# Side-chain swaps in a nanobody against a phosphate transporter protein

The nanobody covers a stretch of helix and a neighbouring loop on its target, a phosphate ABC transporter substrate-binding protein from Deefgea.

Target sequence: MMKNSLLITLMALCINSANAELWVITNQQSNVSTLTPQQVSDVYLGRLLGNNTPLQPIEINSDELRRRFYFALTGKPLVKIDAYWARLQFAGQQKPPRRLADQTSVIKSISLNQDQIGFIEANSLPSNSGVKVVLKLE

Starting nanobody: QVQLQESGGGLVQAGGSLRLSCAASGTTSSIKHMGWYRQAPGKERELVAGILTPDDTIYADSVKSRFTISRDNAKNTVYLQMNSLKPEDTAVYYCAAILRRDYRGLYWGQGTQVTVSS

Here is the predicted structure of the unmutated complex.
Amino acid sequence: MMKNSLLITLMALCINSANAELWVITNQQSNVSTLTPQQVSDVYLGRLLGNNTPLQPIEINSDELRRRFYFALTGKPLVKIDAYWARLQFAGQQKPPRRLADQTSVIKSISLNQDQIGFIEANSLPSNSGVKVVLKLE
Amino acid sequence: QVQLQESGGGLVQAGGSLRLSCAASGTTSSIKHMGWYRQAPGKERELVAGILTPDDTIYADSVKSRFTISRDNAKNTVYLQMNSLKPEDTAVYYCAAILRRDYRGLYWGQGTQVTVSS
Repeated sequence: MMKNSLLITLMALCINSANAELWVITNQQSNVSTLTPQQVSDVYLGRLLGNNTPLQPIEINSDELRRRFYFALTGKPLVKIDAYWARLQFAGQQKPPRRLADQTSVIKSISLNQDQIGFIEANSLPSNSGVKVVLKLE
Repeated sequence: QVQLQESGGGLVQAGGSLRLSCAASGTTSSIKHMGWYRQAPGKERELVAGILTPDDTIYADSVKSRFTISRDNAKNTVYLQMNSLKPEDTAVYYCAAILRRDYRGLYWGQGTQVTVSS
């Protein structure tokens, strides 16, 4: 009885600490095959890749997922990322990435647009989705 | 809905000071960042100063050391202290906000006239 209670408690704690991986995805037909974390960071901060490959970053409208993504990618809290984009907006230079409602919408948008890049939880990717993984985070 | 109301503009002699206020009302919890712009006759609207969450500030080079942006979160108000005013500071000054949900655009106040006479 006490032995079973200990196992249940440990399993609950393990479940709470186990998040799905975050995967960075592009269109299946994109010329991009893999990216480094620094390359993905540059794209999501509004910079061009070194070879001038134009990638349009897309976000999920979820502060929890955005916080995990940007922390894994940059080591910075989300408030610093939001302030970075506010500086560019106030200067009239760039707008932040568009946010789509959910992971299904992100996958669909990327499957239809060869120049888009996004991130999703690994367990959300169907096998025949028209997208490919270019970086695994977390 | 957020509403931004500027006040504190007016006529001042060169070398003088003014303090602009921008009071926010309505759904003010939706405001993330605030700033001041100005537009002189025949010129494009330009950023003067911004105050970013949590505590970052930005200034145009032309106003550094003379202007100070600040806020009072309890009053949902942002201030622009303008010292050592010059005739070239003459403009309509606009308050602007970046909202949490409409995060890709700027929300504008009506503007307040500042005129600096020589």

The target helix presents Ala86, Gln89 and Phe90 beside the charged Asp82 and Arg87. The loop, from Lys95 to Arg99, offers prolines, basic side chains and exposed backbone. Residues are numbered sequentially along each chain, without an antibody numbering scheme. All structures and changes in binding described here are computed, not measured.

## Variant 1: L52M+I98S+R104I

Binder Leu52 rests against target Ala86, Arg87 and Phe90, and binder Ile98 against target Ala86, Gln89 and Phe90. Binder Arg104 lies along the target loop, hydrogen-bonding to its backbone at Pro96.

Predicted affinity decreases sharply from the start. The model finds no reliable pose, and the responsible swap cannot be singled out.

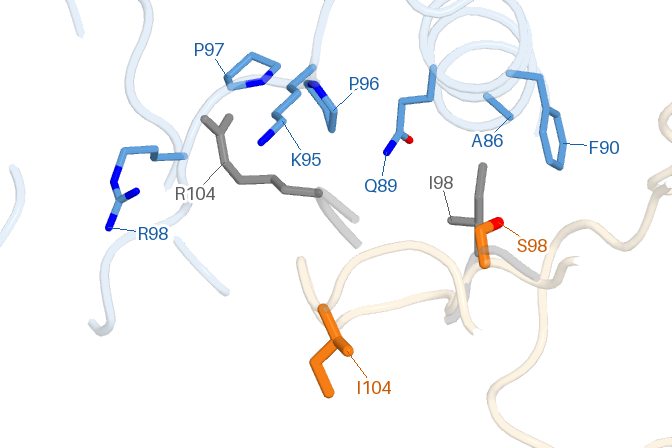
R104I and I98S are overlaid on the earlier pose near target Phe90 and Pro96, with old side chains gray, new ones orange and target residues blue. Each close-up shows one of several predicted models, with close polar atoms joined by dashes; the text goes by what most predictions agree on, which may be fewer bonds.

## Variant 2: H33Y+I58L+Y103E

Binder His33 touches target Ala86 and Phe90, and binder Ile58 touches target Arg87 and Phe90. Binder Tyr103 lies against the target loop and hydrogen-bonds to its backbone at Pro97 and Arg99.

The variant scores about level with the start, which remains the running best. Tyr33 and Leu58 keep their predecessors' partners. Glu103 trades the tyrosine's loop contacts for a salt bridge with target Arg99, but sits near the negative target Asp82. Gains and losses may cancel.

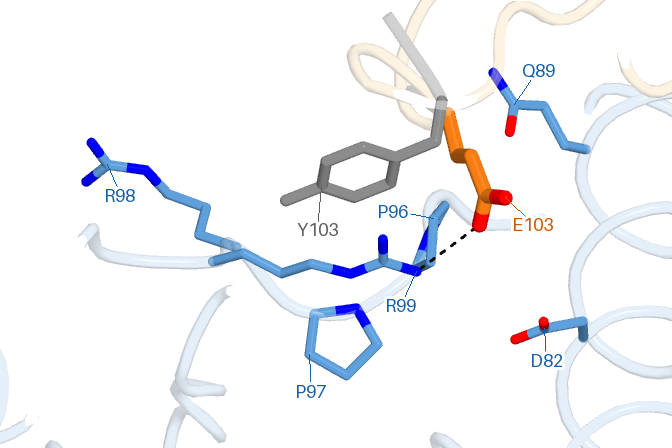
Y103E is shown with target Asp82, Gln89 and Pro96 to Arg99.

## Variant 3: I58Q

Binder Ile58, the CDR2 residue against target Arg87 and Phe90, becomes glutamine.

This variant comes out ahead in the prediction and becomes the running best. Gln58 keeps only the Arg87 contact, while binder Thr57 gains a backbone hydrogen bond to that arginine. A polar side chain may suit this charged neighbourhood better.

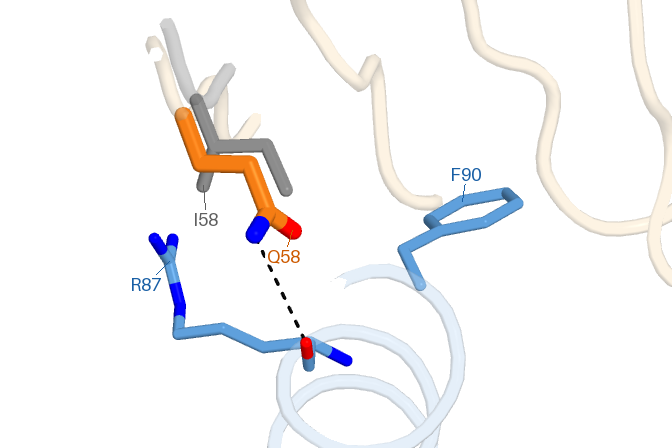
I58Q appears beside target Arg87 and Phe90.

## Variant 4: G50F+T53S+Q58Y

In the binder's CDR2, Gly50 has no steady partner, Thr53 grazes target Val79 and Ala83, and Gln58 meets target Arg87.

Predicted affinity increases, and all three swaps carry forward. Phe50 packs against target Arg87 and Phe90, Ser53 stays peripheral, and Tyr58 makes no lasting contact. Binder Leu52 now reaches target Ala83, and binder Arg100 forms a salt bridge with target Asp63. The Thr57 hydrogen bond disappears, as does the salt bridge from binder Lys32 to target Asp82. Filling the space beside the glycine is a plausible source of the gain, though that swap is not isolated.

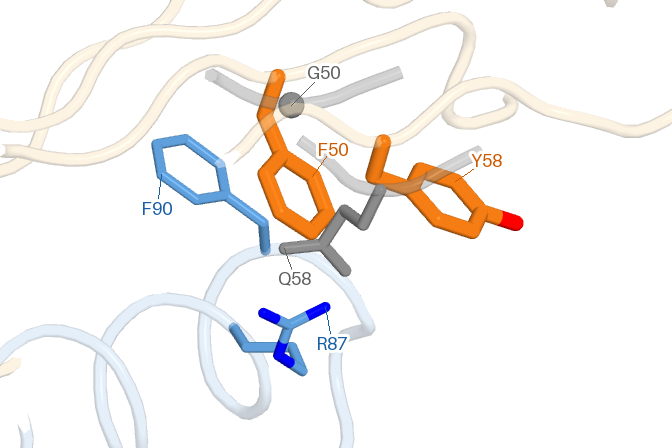
G50F and Q58Y are drawn with target Arg87 and Phe90.

## Variant 5: G35L+L52Y+Y103N

Binder Gly35 brushes target Phe90, while binder Leu52 covers the helix and Tyr103 holds the loop.

By the model, this variant is much less likely to bind than the running best, and no dependable pose emerges. Larger residues at binder positions 35 and 52 may crowd the helix, while asparagine offers the loop less surface.

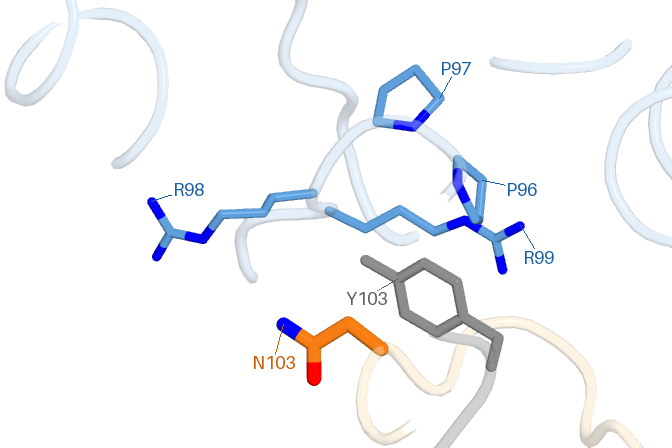
Y103N is laid onto the earlier pose beside target Pro96 to Arg99.

## Variant 6: G35D+G105L+L106Y

Binder Gly35 and Gly105 lightly touch target Phe90 and Gln89, respectively, and binder Leu106 sits against Phe90.

The variant scores far below the running best and cannot be placed with confidence. The glycine sites may lack room for side chains, and burying aspartate near a phenyl ring would probably be costly.

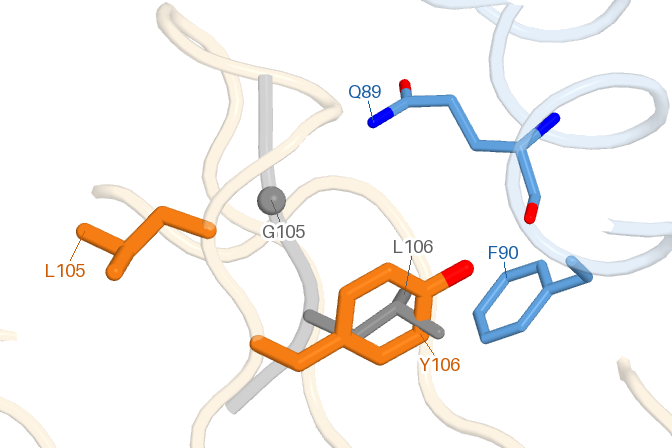
L106Y and G105L are overlaid on the earlier pose with target Gln89 and Phe90.

## Variant 7: R100S+R104N

In the binder's CDR3, Arg100 pairs with target Asp63. Arg104 contacts target Lys95, Pro96 and Arg98, despite the nearby positive charge.

Predicted affinity decreases steeply. Ser100 makes a backbone hydrogen bond to target Arg99, but the salt bridge is gone, Asn104 only skims target Gln89 and Pro96, and binder Tyr103 loses hold of Arg99. Lost contacts seem to outweigh any relief of charge repulsion.

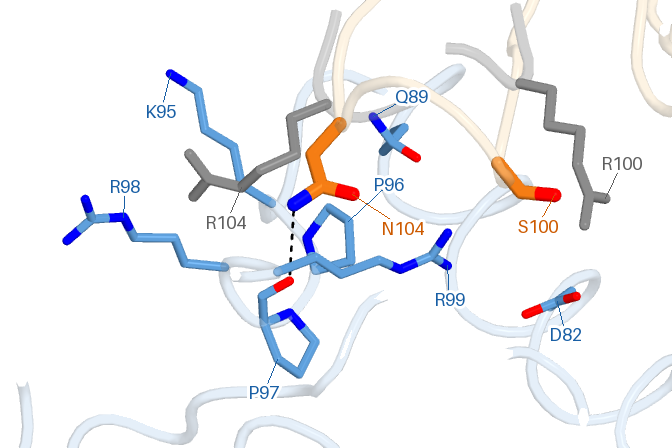
R104N and R100S appear with target Gln89 and Lys95 to Arg99.

## Variant 8: A96I+Y103Q+R104L

Binder Ala96 just reaches target Phe90, while binder Tyr103 and Arg104 hydrogen-bond to the target loop.

This combination comes out far behind in the prediction. Ile96 gains packing against Phe90, but Gln103 has no stable partner and Leu104 merely grazes target Lys95. Binder Leu52 also loses target Arg87 and Phe90, and the salt bridge from binder Arg100 breaks. The new packing apparently cannot make up for releasing the loop.

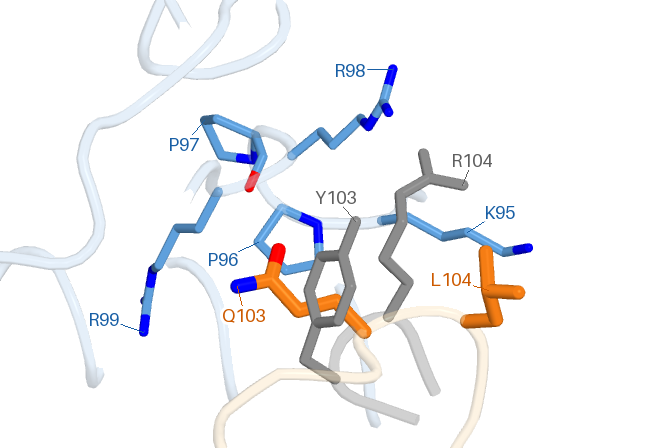
Y103Q and R104L are shown by target Lys95 to Arg99, with the old binder laid onto the new pose.

## Variant 9: I98R

Binder Ile98, in CDR3 against target Ala86, Gln89 and Phe90, becomes arginine.

The variant scores far below the running best, with no reliable pose. A long, charged side chain probably fits poorly against this largely nonpolar patch.

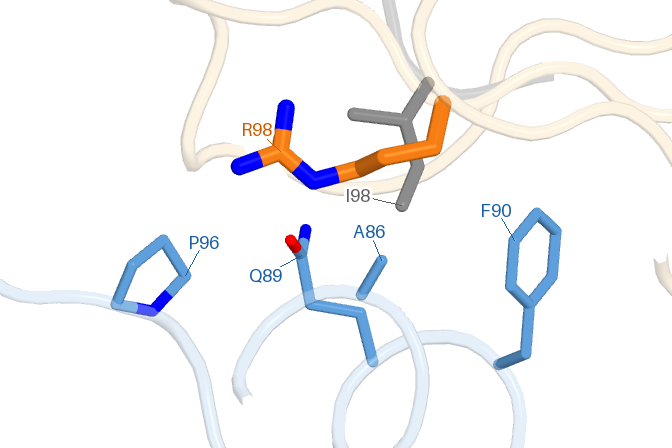
I98R is overlaid on the earlier pose near target Ala86, Gln89, Phe90 and Pro96.

## Variant 10: I98S

Serine replaces the same helix-facing isoleucine, isolating one swap from variant 1.

Binding is much less likely, by the model, and the pose is again uncertain. Small, polar serine presumably leaves the patch uncovered, which could by itself account for variant 1.

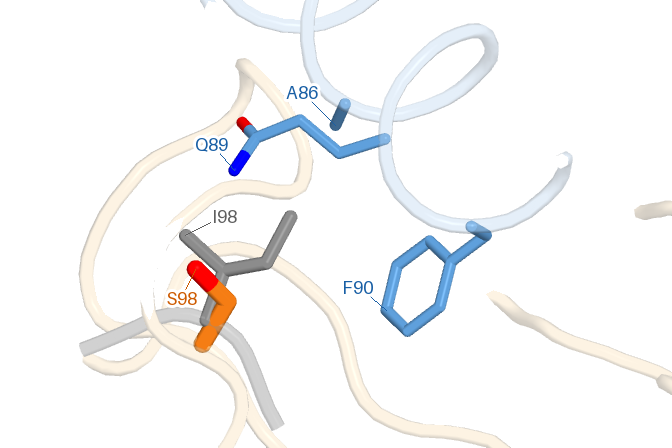
I98S is laid onto the earlier pose by target Ala86, Gln89 and Phe90.

## Variant 11: H33Y+F50Y

Binder His33, in CDR1, touches target Ala86 and Phe90, while binder Phe50 touches target Arg87 and Phe90.

Predicted affinity increases, making this the running best. Both tyrosines keep those partners. Binder Lys32 regains its packing and salt bridge with target Asp82, while binder Arg100 loses its bridge to target Asp63. The rings may seat the helix better. Since H33Y also appears in the neutral variant 2, neither swap can take sole credit.

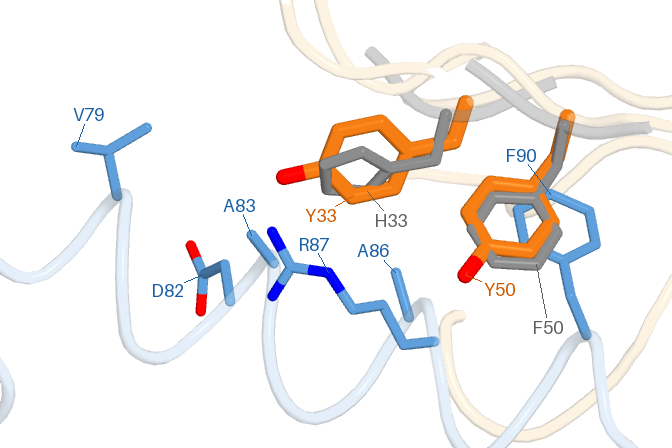
H33Y and F50Y are drawn with target Asp82, Ala86, Arg87 and Phe90.

## Variant 12: I98T

Threonine replaces binder Ile98 against target Ala86, Gln89 and Phe90, keeping a branch near the backbone.

The prediction puts this variant far behind the new running best and yields no trustworthy pose. Branching alone seems insufficient in a shorter, more polar side chain.

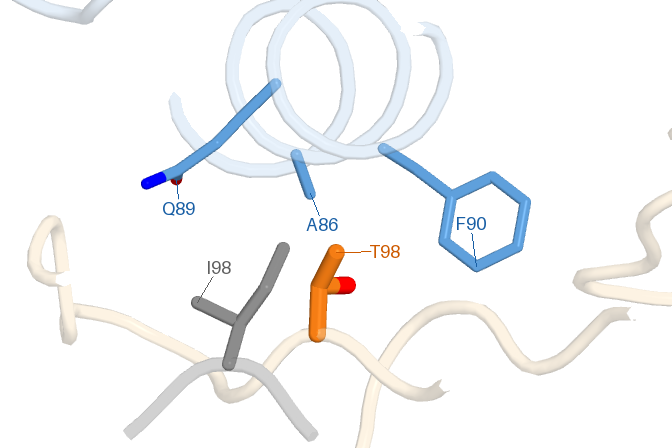
I98T appears with target Ala86, Gln89 and Phe90.

## Variant 13: I98Y

Binder Ile98 gives way to an aromatic ring at the same helical patch.

Predicted affinity decreases greatly, and the model settles on no clear complex. Tyrosine may be too bulky, suggesting that shape matters here alongside polarity.

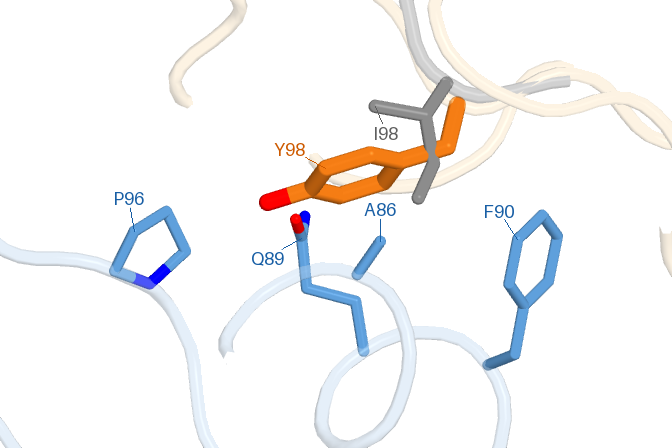
I98Y is overlaid on the earlier pose beside target Ala86, Gln89, Phe90 and Pro96.

## Variant 14: I98V+Y103N

Both swaps shorten binder side chains: Ile98 on the target helix and Tyr103 on the target loop.

The pair scores far below the running best. Val98 keeps target Gln89 and Phe90 but loses Ala86. Asn103 still touches the loop but lacks the hydrogen bonds to the backbone of target Pro97 and Arg99, although binder Arg100 gains a backbone hydrogen bond to Arg99. Reduced reach at either site could explain the drop.

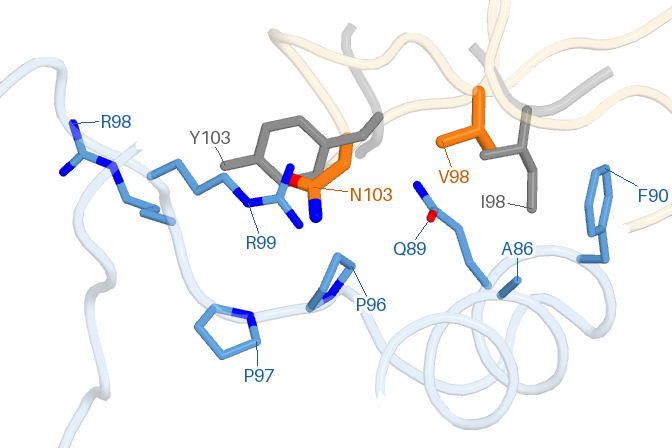
Y103N and I98V are shown with target Ala86, Phe90 and Pro96 to Arg99.

## Variant 15: Y50M+L52V+I98P

Binder Tyr50, Leu52 and Ile98 all press against the target helix around Phe90.

By the model, this variant is far less likely to bind, and its placement is unresolved. The swaps probably thin the packing, and proline may also distort CDR3.

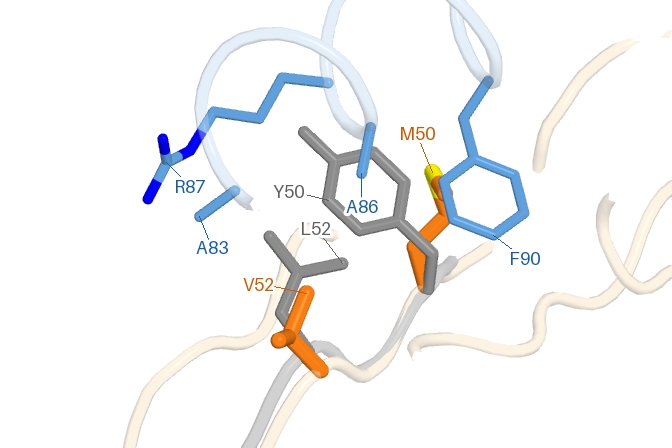
L52V and Y50M are laid onto the earlier pose near target Ala83, Ala86, Arg87 and Phe90.

## Variant 16: Y50L+Y103W

Binder Tyr50 spans target Arg87 and Phe90, and binder Tyr103 hydrogen-bonds to the target loop's backbone.

The variant comes out behind in the prediction, though less severely than the previous one. Leu50 keeps only Phe90, and binder Leu52 loses target Ala86 and Phe90. Trp103 retains the loop packing without those hydrogen bonds, plausibly because it lacks the hydroxyl. New contacts from binder Tyr33 to target Asp82 and from binder Arg104 to target Gln89 apparently do not compensate.

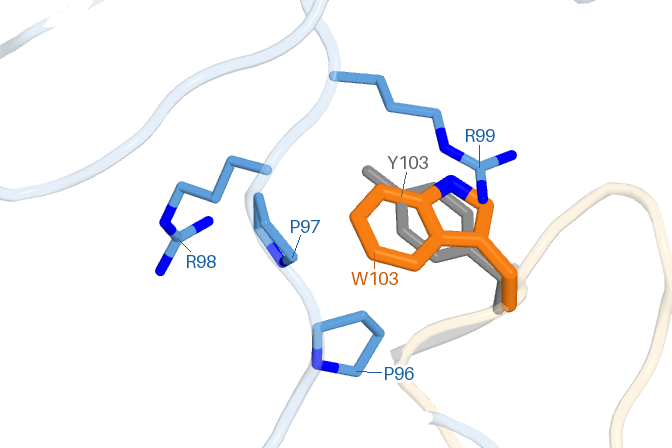
Y103W appears beside target Pro96 to Arg99.

## What this target wants from a binder

The overall best is variant 11, which carries H33Y+G50Y+T53S+I58Y relative to the start. Its predicted affinity is far higher, and its interface is modelled with confidence.

Final nanobody: QVQLQESGGGLVQAGGSLRLSCAASGTTSSIKYMGWYRQAPGKERELVAYILSPDDTYYADSVKSRFTISRDNAKNTVYLQMNSLKPEDTAVYYCAAILRRDYRGLYWGQGTQVTVSS

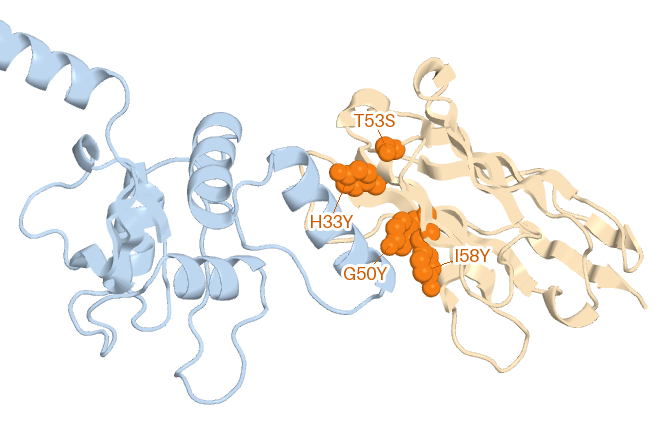
The final complex shows the target in pale blue and the binder in pale orange, with side chains that differ from the start as orange spheres.

The predictions favor an aromatic and aliphatic enclosure for target Phe90, built from binder Tyr33, Tyr37, Leu47, Tyr50, Leu52, Ile98 and Leu106. The clearest preference is for isoleucine at binder position 98, where charged, small polar and aromatic replacements each sharply lower predicted affinity. A ring at position 50 that also reaches target Arg87 appears helpful, although it is only tested alongside other swaps. Around this core, binder Lys32 and Asp56 complement the charges of target Asp82 and Arg87.

At the target loop, the predictions favor long side chains that both pack and hydrogen-bond to backbone, as binder Tyr103 and Arg104 do, though glutamate at 103 is tolerated in one combination. On the weaker evidence of combined swaps, they argue against amides at 103, shorter residues at 104, and adding side chains at binder Gly35 or Gly105.